The site on this target, a DUF5082 domain-containing protein from Staphylococcus, posed a mixed chemical problem. Its long, mostly helical surface had aromatic and aliphatic side chains lying among arginines, acidic residues and small hydroxyl groups. A binder had to cover the nonpolar patches while accommodating the charges around them.

Target sequence: MDEQLIQKRLQLEETYDHKVQKCRRRISAIEEQILETRRFVDRTVEDYLTVSARRNYSQSSDNKAFYHIERFKDQEMKRLEHTKLEIEDEIKGLRQSYRREEESLDKEFRYE

Starting binder, a 79-residue minibinder: MNEEIKKEAREGFEEVFKNAGDEDSVITLLDILQNIYARALRAGNVDPEELRKFFVELLAEFDEKAEEKEKEEKEKEEK

Here is the predicted structure of the unmutated complex.
């Protein structure tokens, strides 16, 4: 195997690994945001019920509040999951590009 | 927390606090808090505990103004 080929393959692999690692850190951040959003929603329900009990709000008010909180939860969870799927698709694209470039190098320097 | 987000939050709360204690006003407050949370999350530079403390402060202010309105209404009825 040509020493030049070995160096080109190492550089290609390092570039690919770096880009994928950046994407995985972004996914980890999204996963933390999903957990934090669940905590925020749970706290918002608790805070509303405390105010409702203190101010003696109607069941109609409670139902409206729960609807608004649930709608917010659904919208934010959809946004976060969609972003995560986009990053996962980005990783797939990086892998496909890496495989194509690796094959191109192998054809150019086959067995040498 | 981002000072720009805090400033916008307090400006948005003025109308809600005029009607503190009202059932519809508390739902508007929830919508404002949720939107602030979503914006802070997208900005990526907000400490969740700092944001939580800010929200507790706003809810306490809402309750304080609601109590003030109840006291004023009772004083008017007694006069």
């Amino acid at each position: 195997m040509d020493e030049q080929l070995i160096q080109k393959r190492l550089q290609l692999e390092e570039t690919y690994d770096h880009k994928v690692q950046k994407c995985r850190r972004r996914i980890s951040a999204i996963e933390e945001q999903i957990l934090e959003t669940r905590r925020f929603v749970d706290r918002t329900v608790e805070d509303y019920l405390t105010v409702s009990a203190r101010r003696n709000y109607s069941q109609s008010s409670d139902n409206k509040a729960f609807y608004h909180i649930e709608r917010f939860k659904d919208q934010e969870m959809k946004r976060l999951e969609h972003t995560k799927l986009e990053i996962e698709d980005e990783i797939k694209g990086l892998r496909q590009s890496y495989r194509r470039e690796e094959e191109s190098l192998d054809k150019e320097f086959r067995y040498e | 927390m981002n000072e720009e987000i805090k400033k916008e939050a307090r400006e948005g709360f003025e109308e809600v606090f005029k009607n503190a204690g009202d059932e519809d006003s508390v739902i508007t407050l929830l919508d404002i808090l949720q939107n602030i949370y979503a914006r802070a999350l997208r900005a990526g530079n907000v400490d969740p505990e700092e944001l939580r403390k800010f929200f507790v402060e706003l809810l306490a202010e809402f309750d304080e103004k609601a109590e003030e309105k109840e006291k004023e209404e009772k004083e008017k009825e007694e006069k």

The binder laid its second and third helices against this surface. All structures and binding effects were computed, and none was measured. Each mutant was compared with the reference, the best design up to that point, beginning with the starting binder.

## Mutant 1: position 52

With glutamate in place of the binder's Arg52, predicted binding was essentially unchanged from the reference. The arginine had packed against the target's Arg43, putting like charges close together, and the glutamate formed a salt bridge there instead. Exposed ion pairs compete with water, which may explain why the better charge match earned nothing. The mutation was not kept.

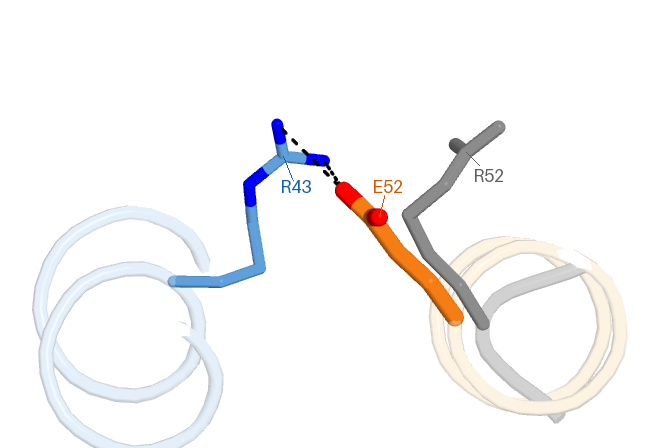
Glutamate in place of Arg52 near the target's Arg43, with the old side chain gray, the new one orange and target residues blue. The close-ups each come from a single predicted structure, whose polar contacts are dashed; the discussion ignores those that don't recur across predictions.

## Mutant 2: position 63

This mutant carried serine in place of the binder's Asp63, and its predicted affinity decreased. A salt bridge to the target's Arg54 became a neutral hydrogen bond, suggesting that the negative charge mattered here. The reference stood.

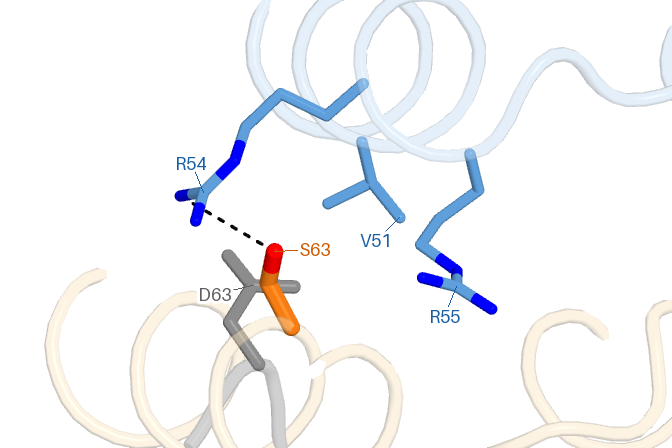
Serine in place of Asp63, with the target's Val51, Arg54 and Arg55.

## Mutant 3: position 55

Threonine in place of the binder's Phe55 left modelled binding about level with the reference. The ring had rested on the target's Phe40, whereas threonine only grazed Phe40 and Asp47. That aromatic contact apparently contributed little, but removing it offered no advantage, and phenylalanine stayed.

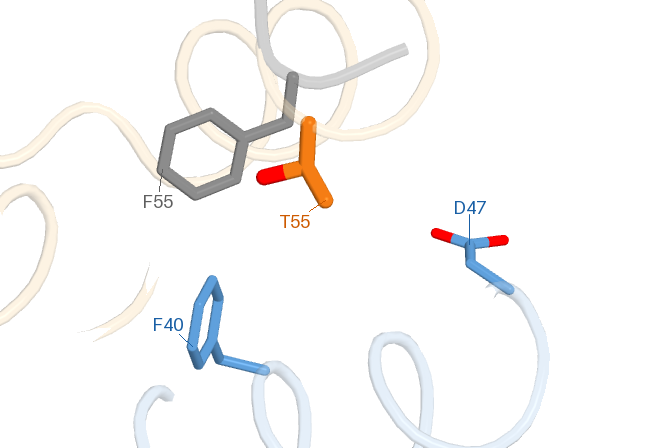
Threonine in place of Phe55, with the target's Phe40 and Asp47.

## Mutant 4: positions 23, 63 and 67

With glutamine in place of Glu23, threonine in place of Asp63 and isoleucine in place of Glu67, the binder was expected to fall far short of the reference. No reliable bound arrangement emerged. Glu23 had hydrogen-bonded to the target's Ser58, Asp63 had paired with its Arg54, and Glu67 had brushed its Arg55. All these carboxylates vanished together, so none could be singled out. The mutant was dropped.

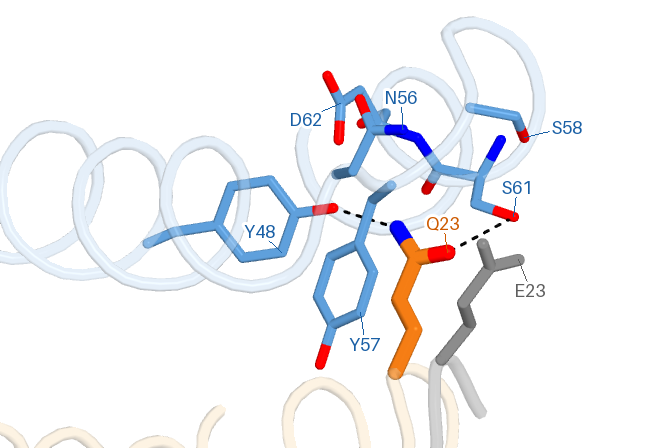
Glutamine in place of Glu23, with target residues including Tyr57, Ser58 and Ser61.

## Mutant 5: position 23

When the binder had aspartate in place of Glu23, its predicted engagement of the target waned. Glutamate had reached both the backbone and the side chain of the target's loop residue Ser58. Aspartate still packed against the target's Tyr57 and Ser61, but hydrogen-bonded to Ser61 instead. Since the charge was the same, the shorter reach probably caused the loss. Glu23 was retained.

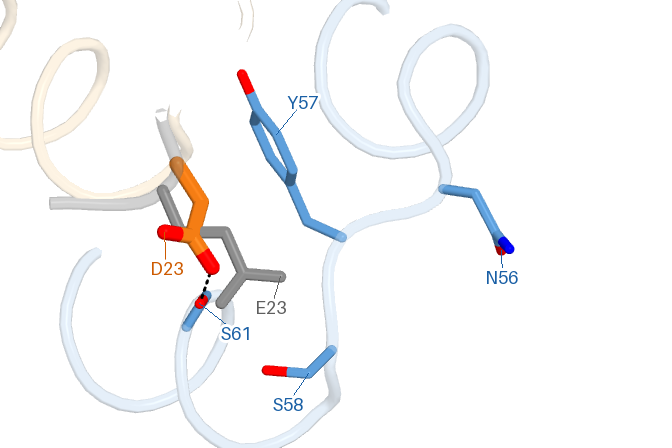
Aspartate in place of Glu23, with the target's Asn56, Tyr57, Ser58 and Ser61.

## Mutant 6: positions 23, 31 and 37

For glutamine in place of Glu23, asparagine in place of Asp31 and lysine in place of Tyr37, the computed verdict was greatly reduced binding. The binder could not be placed with confidence. Besides altering the partners of the target's Ser58 and His68, these mutations removed a ring that had lain against its Thr37, Phe40 and Phe72. Lysine may have suited that largely nonpolar patch poorly, though its effect was not isolated. None was kept.

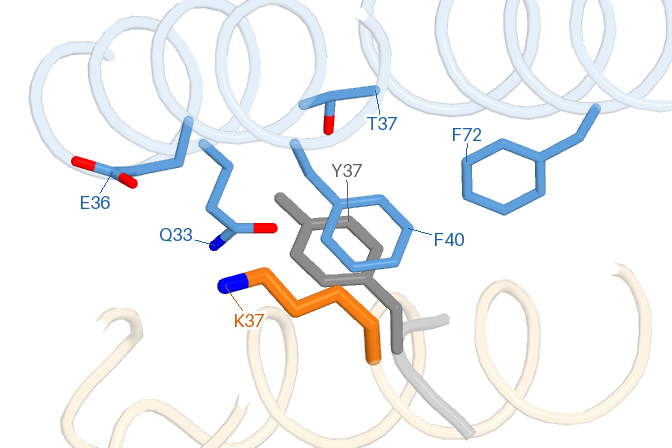
Lysine in place of Tyr37, with target residues including Thr37, Phe40 and Phe72.

## Mutant 7: positions 27 and 38

Threonine in place of both Ile27 and Ala38 of the binder brought a large predicted regression, leaving the bound position uncertain. Ile27 had nestled against the target's Lys64, Ala65 and His68, while Ala38 had scarcely met its Phe72 and Glu76. Lost nonpolar packing was one possible cause, and threonine's modest helix propensity another. The reference was unchanged.

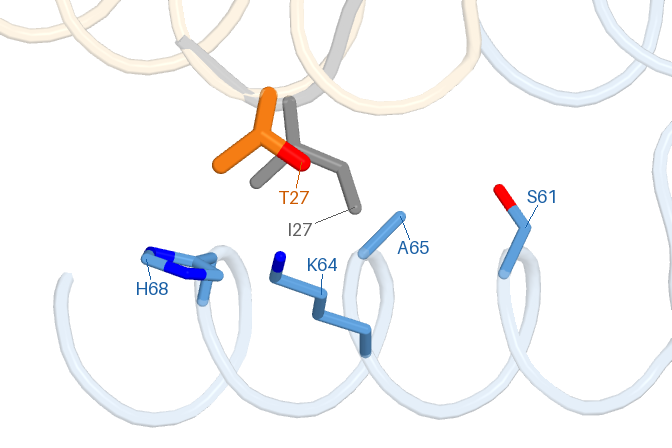
Threonine in place of Ile27, with the target's Ser61, Lys64, Ala65 and His68.

## Mutant 8: positions 22 and 62

This binder carried leucine in place of Asp22 and methionine in place of Phe62, and its modelled affinity fell. Leucine settled against the target's Arg55 and Tyr57, while methionine, like the ring before it, only skimmed Val51 and Tyr57. Other contacts shifted: the binder's Leu59 gained the target's Val51, but its Asp24 lost the salt bridge to Lys64 and its Leu30 left Tyr48. The losses may have outweighed the gains, and both mutations were discarded.

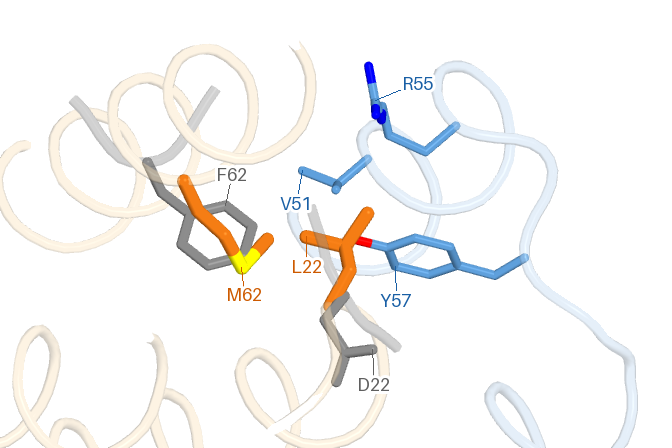
Leucine in place of Asp22 and methionine in place of Phe62, with the target's Val51, Arg55 and Tyr57.

## Mutant 9: positions 38, 63 and 67

Valine in place of Ala38, asparagine in place of Asp63 and leucine in place of Glu67 sent the binder's predicted binding far down. No trustworthy complex was obtained. As in mutant 4, acidic side chains facing the target's Arg54 and Arg55 had been neutralized, hinting that this basic patch needed countercharge. The valine could also have contributed, and nothing was carried forward.

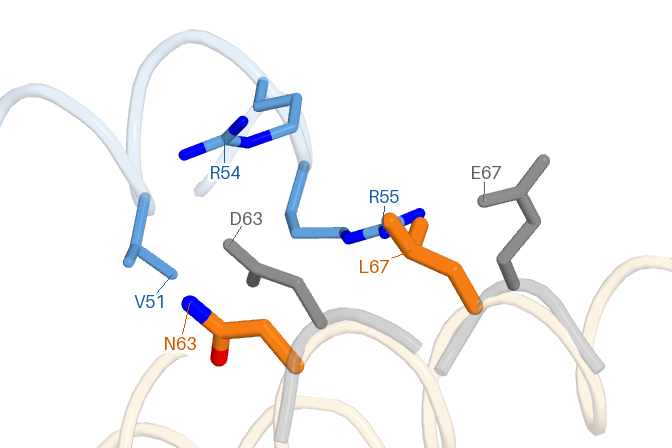
Asparagine in place of Asp63 and leucine in place of Glu67, laid onto the earlier design's pose beside the target's Val51, Arg54 and Arg55.

## Mutant 10: position 27

With tyrosine in place of Ile27, the binder was predicted to underperform the reference. Tyrosine kept contact with the target's Lys64 and Ala65 and hydrogen-bonded to its Ser61, but gave up His68. The binder's Asp24 also lost its salt bridge to Lys64. A compact aliphatic group seemed to fit better than a long ring, even one offering hydrogen bonds, and Ile27 stayed.

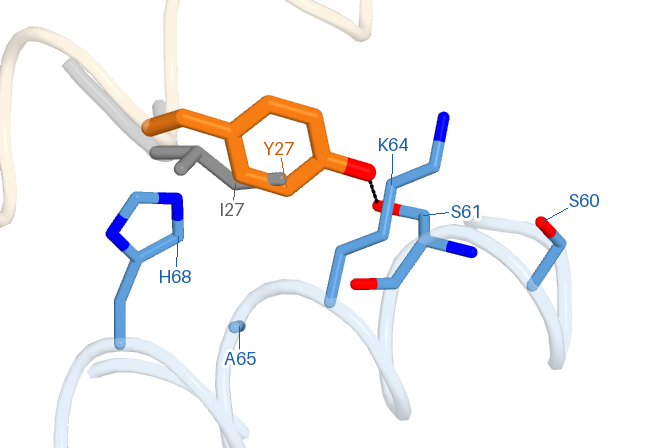
Tyrosine in place of Ile27, with target residues including Ser61, Lys64, Ala65 and His68.

## Mutant 11: position 67

With leucine alone in place of the binder's Glu67, computed engagement dropped sharply, and no dependable binding mode remained. The glutamate's faint contact with the target's Arg55 did not explain so large an effect, though longer-range attraction to the arginines might have. This mutation could by itself have accounted for mutant 9, and mutant 4 had also put a nonpolar residue here. Glu67 was kept.

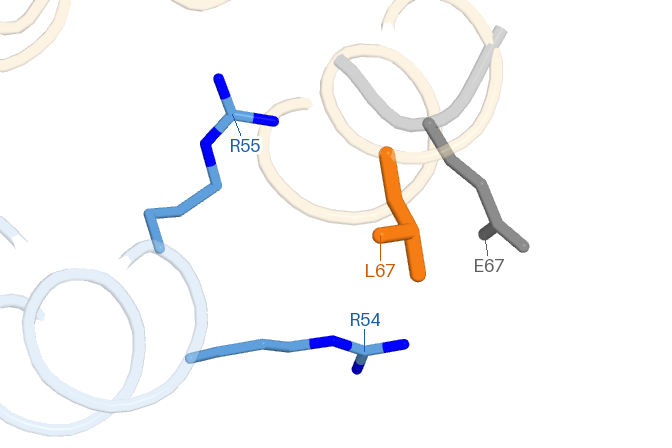
Leucine in place of Glu67, with the target's Arg54 and Arg55.

## Mutant 12: position 56

The predicted verdict on lysine in place of the binder's Val56 was improved binding. Valine had made no consistent target contact, and lysine came just within reach of the target's Asp47, an opposite charge. Farther along the helix, the binder's Glu67 gained a salt bridge to the target's Arg55, so the benefit may have been partly indirect. This mutant became the reference.

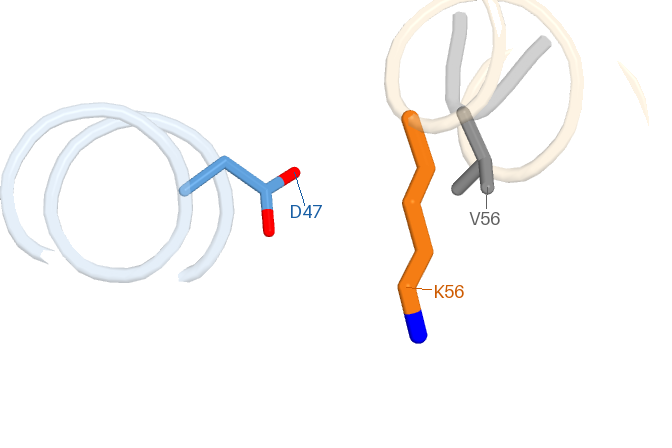
Lysine in place of Val56, with the target's Asp47.

## Mutant 13: positions 34 and 41

Methionine in place of Gln34, with isoleucine in place of Leu41, gave the binder a predicted improvement on the reference. Glutamine had touched the target's Phe40 and Phe72, and the flexible, nonpolar methionine extended that contact to His68 and Ile69. Isoleucine met the target's Gln33 as leucine had, while the binder's hydrogen bonds to the backbone of the target's Tyr57 and Ser58 were lost. Fuller nonpolar packing was a plausible source of the gain, but neither mutation was tested alone. Both entered the reference.

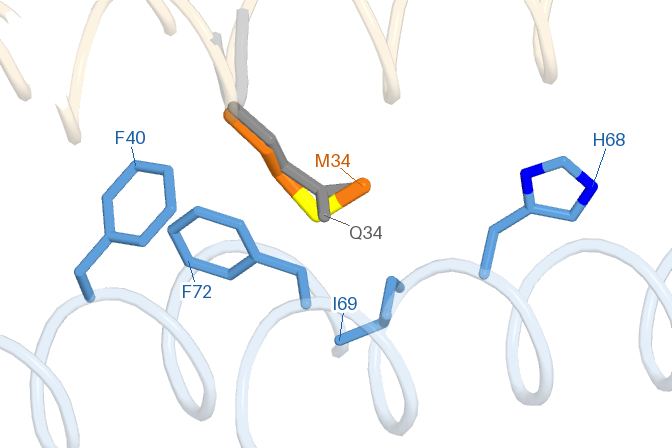
Methionine in place of Gln34, with the target's Phe40, His68, Ile69 and Phe72.

## Mutant 14: positions 38 and 63

This binder had arginine in place of Ala38 and glutamate in place of Asp63, and its predicted affinity roughly matched the reference. Arginine lay against the target's Phe72, hydrogen-bonded to Gln75 and formed a salt bridge with Glu76. Asp63 had by now been bridging both Arg54 and Arg55 of the target, whereas glutamate held only Arg54. The effects may have cancelled, or both may have been small. Neither mutation was adopted.

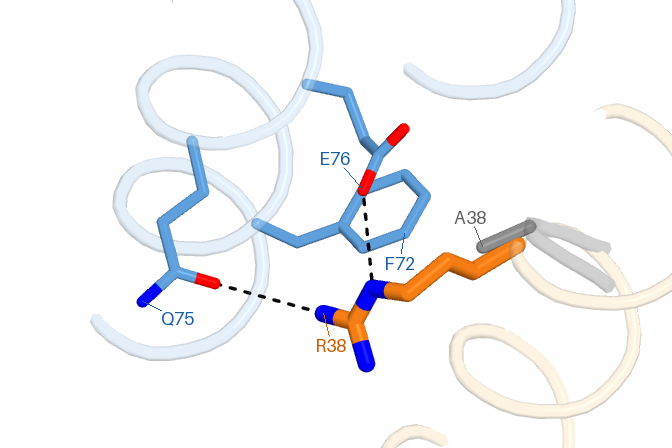
Arginine in place of Ala38, with the target's Phe72, Gln75 and Glu76.

## Mutant 15: positions 34 and 37

Valine in place of Met34 and serine in place of Tyr37 put the binder's modelled binding far below the reference. Valine reached only the target's Phe72. Serine touched only its Phe40, giving up tyrosine's packing and hydrogen bonds at Glu36 and Thr37. Shrinking both side chains probably left the aromatic patch poorly covered, and the reference stood.

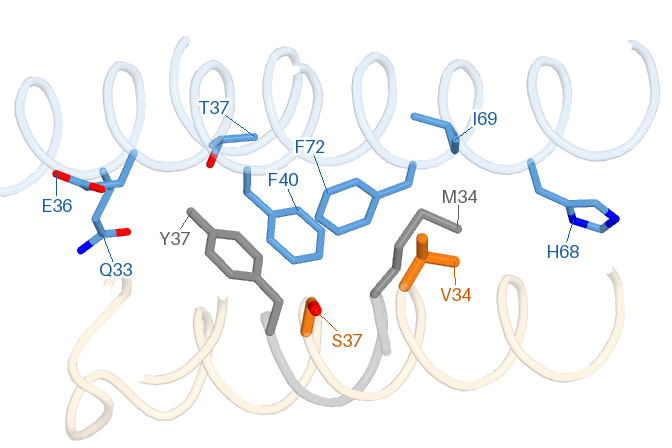
Serine in place of Tyr37 and valine in place of Met34, with target residues including Thr37, Phe40, Ile69 and Phe72.

## Mutant 16: positions 10, 37 and 52

With glutamate in place of Arg10, phenylalanine in place of Tyr37 and glutamate in place of Arg52, the binder was expected to outbind the reference. Position 10 had no lasting target contact before or after. Phenylalanine lost tyrosine's hydrogen bonds and its contact with the target's Phe72 but still covered Glu36, Thr37 and Phe40, suggesting that the ring mattered more than the hydroxyl. Glu52 removed the like-charge pairing with the target's Arg43 and formed a salt bridge with its Arg39. That mutation had made no clear difference in mutant 1, and the gain here could be credited only to the combination. All were kept.

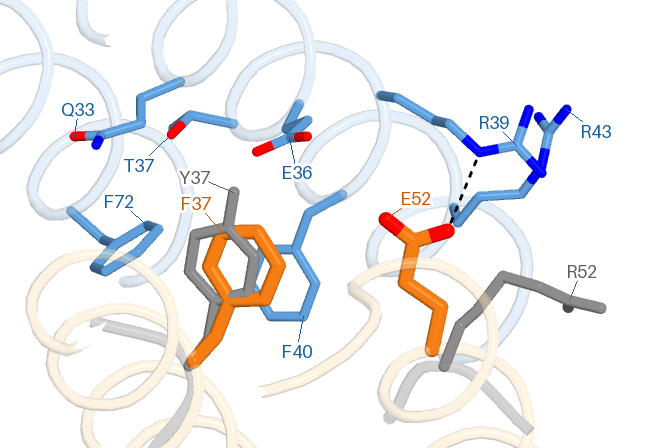
Phenylalanine in place of Tyr37 and glutamate in place of Arg52, with target residues including Glu36, Thr37, Arg39, Phe40 and Arg43.

## What the predictions favored

Mutant 16 was the best design overall, with a confidently modelled interface and predicted binding far better than the starting binder's. It had acquired Glu10, Met34, Phe37, Ile41, Glu52 and Lys56.

Final binder: MNEEIKKEAEEGFEEVFKNAGDEDSVITLLDILMNIFARAIRAGNVDPEELEKFFKELLAEFDEKAEEKEKEEKEKEEK

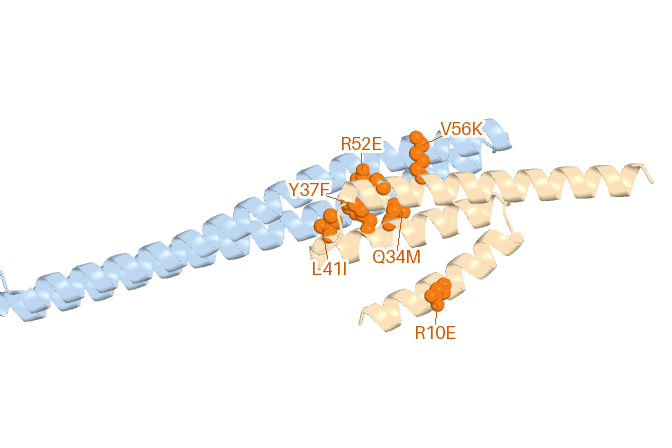
The final complex, with the target pale blue, the binder pale orange and side chains that differ from the start as orange spheres.

On the binder's second helix, the predictions favored substantial nonpolar side chains over the target's Phe40 and Phe72 region: methionine at 34 and an aromatic ring at 37. They preferred isoleucine to tyrosine at 27, beside the target's Ala65 and His68, and glutamate to aspartate at 23, where it could reach the target's Ser58.

On the third helix, they favored carboxylates at 63 and 67 facing the target's Arg54 and Arg55, and lysine at 56 near its Asp47. Glutamate at 52 suited the neighboring target arginines but showed no benefit alone, and the ring at 55 appeared dispensable.

The changes to avoid, by these predictions, were a nonpolar residue at 67, loss of charge at 63, a shorter side chain at 23, and shrinking 34 and 37 together. New hydrogen bonds or salt bridges did not by themselves ensure better predicted binding.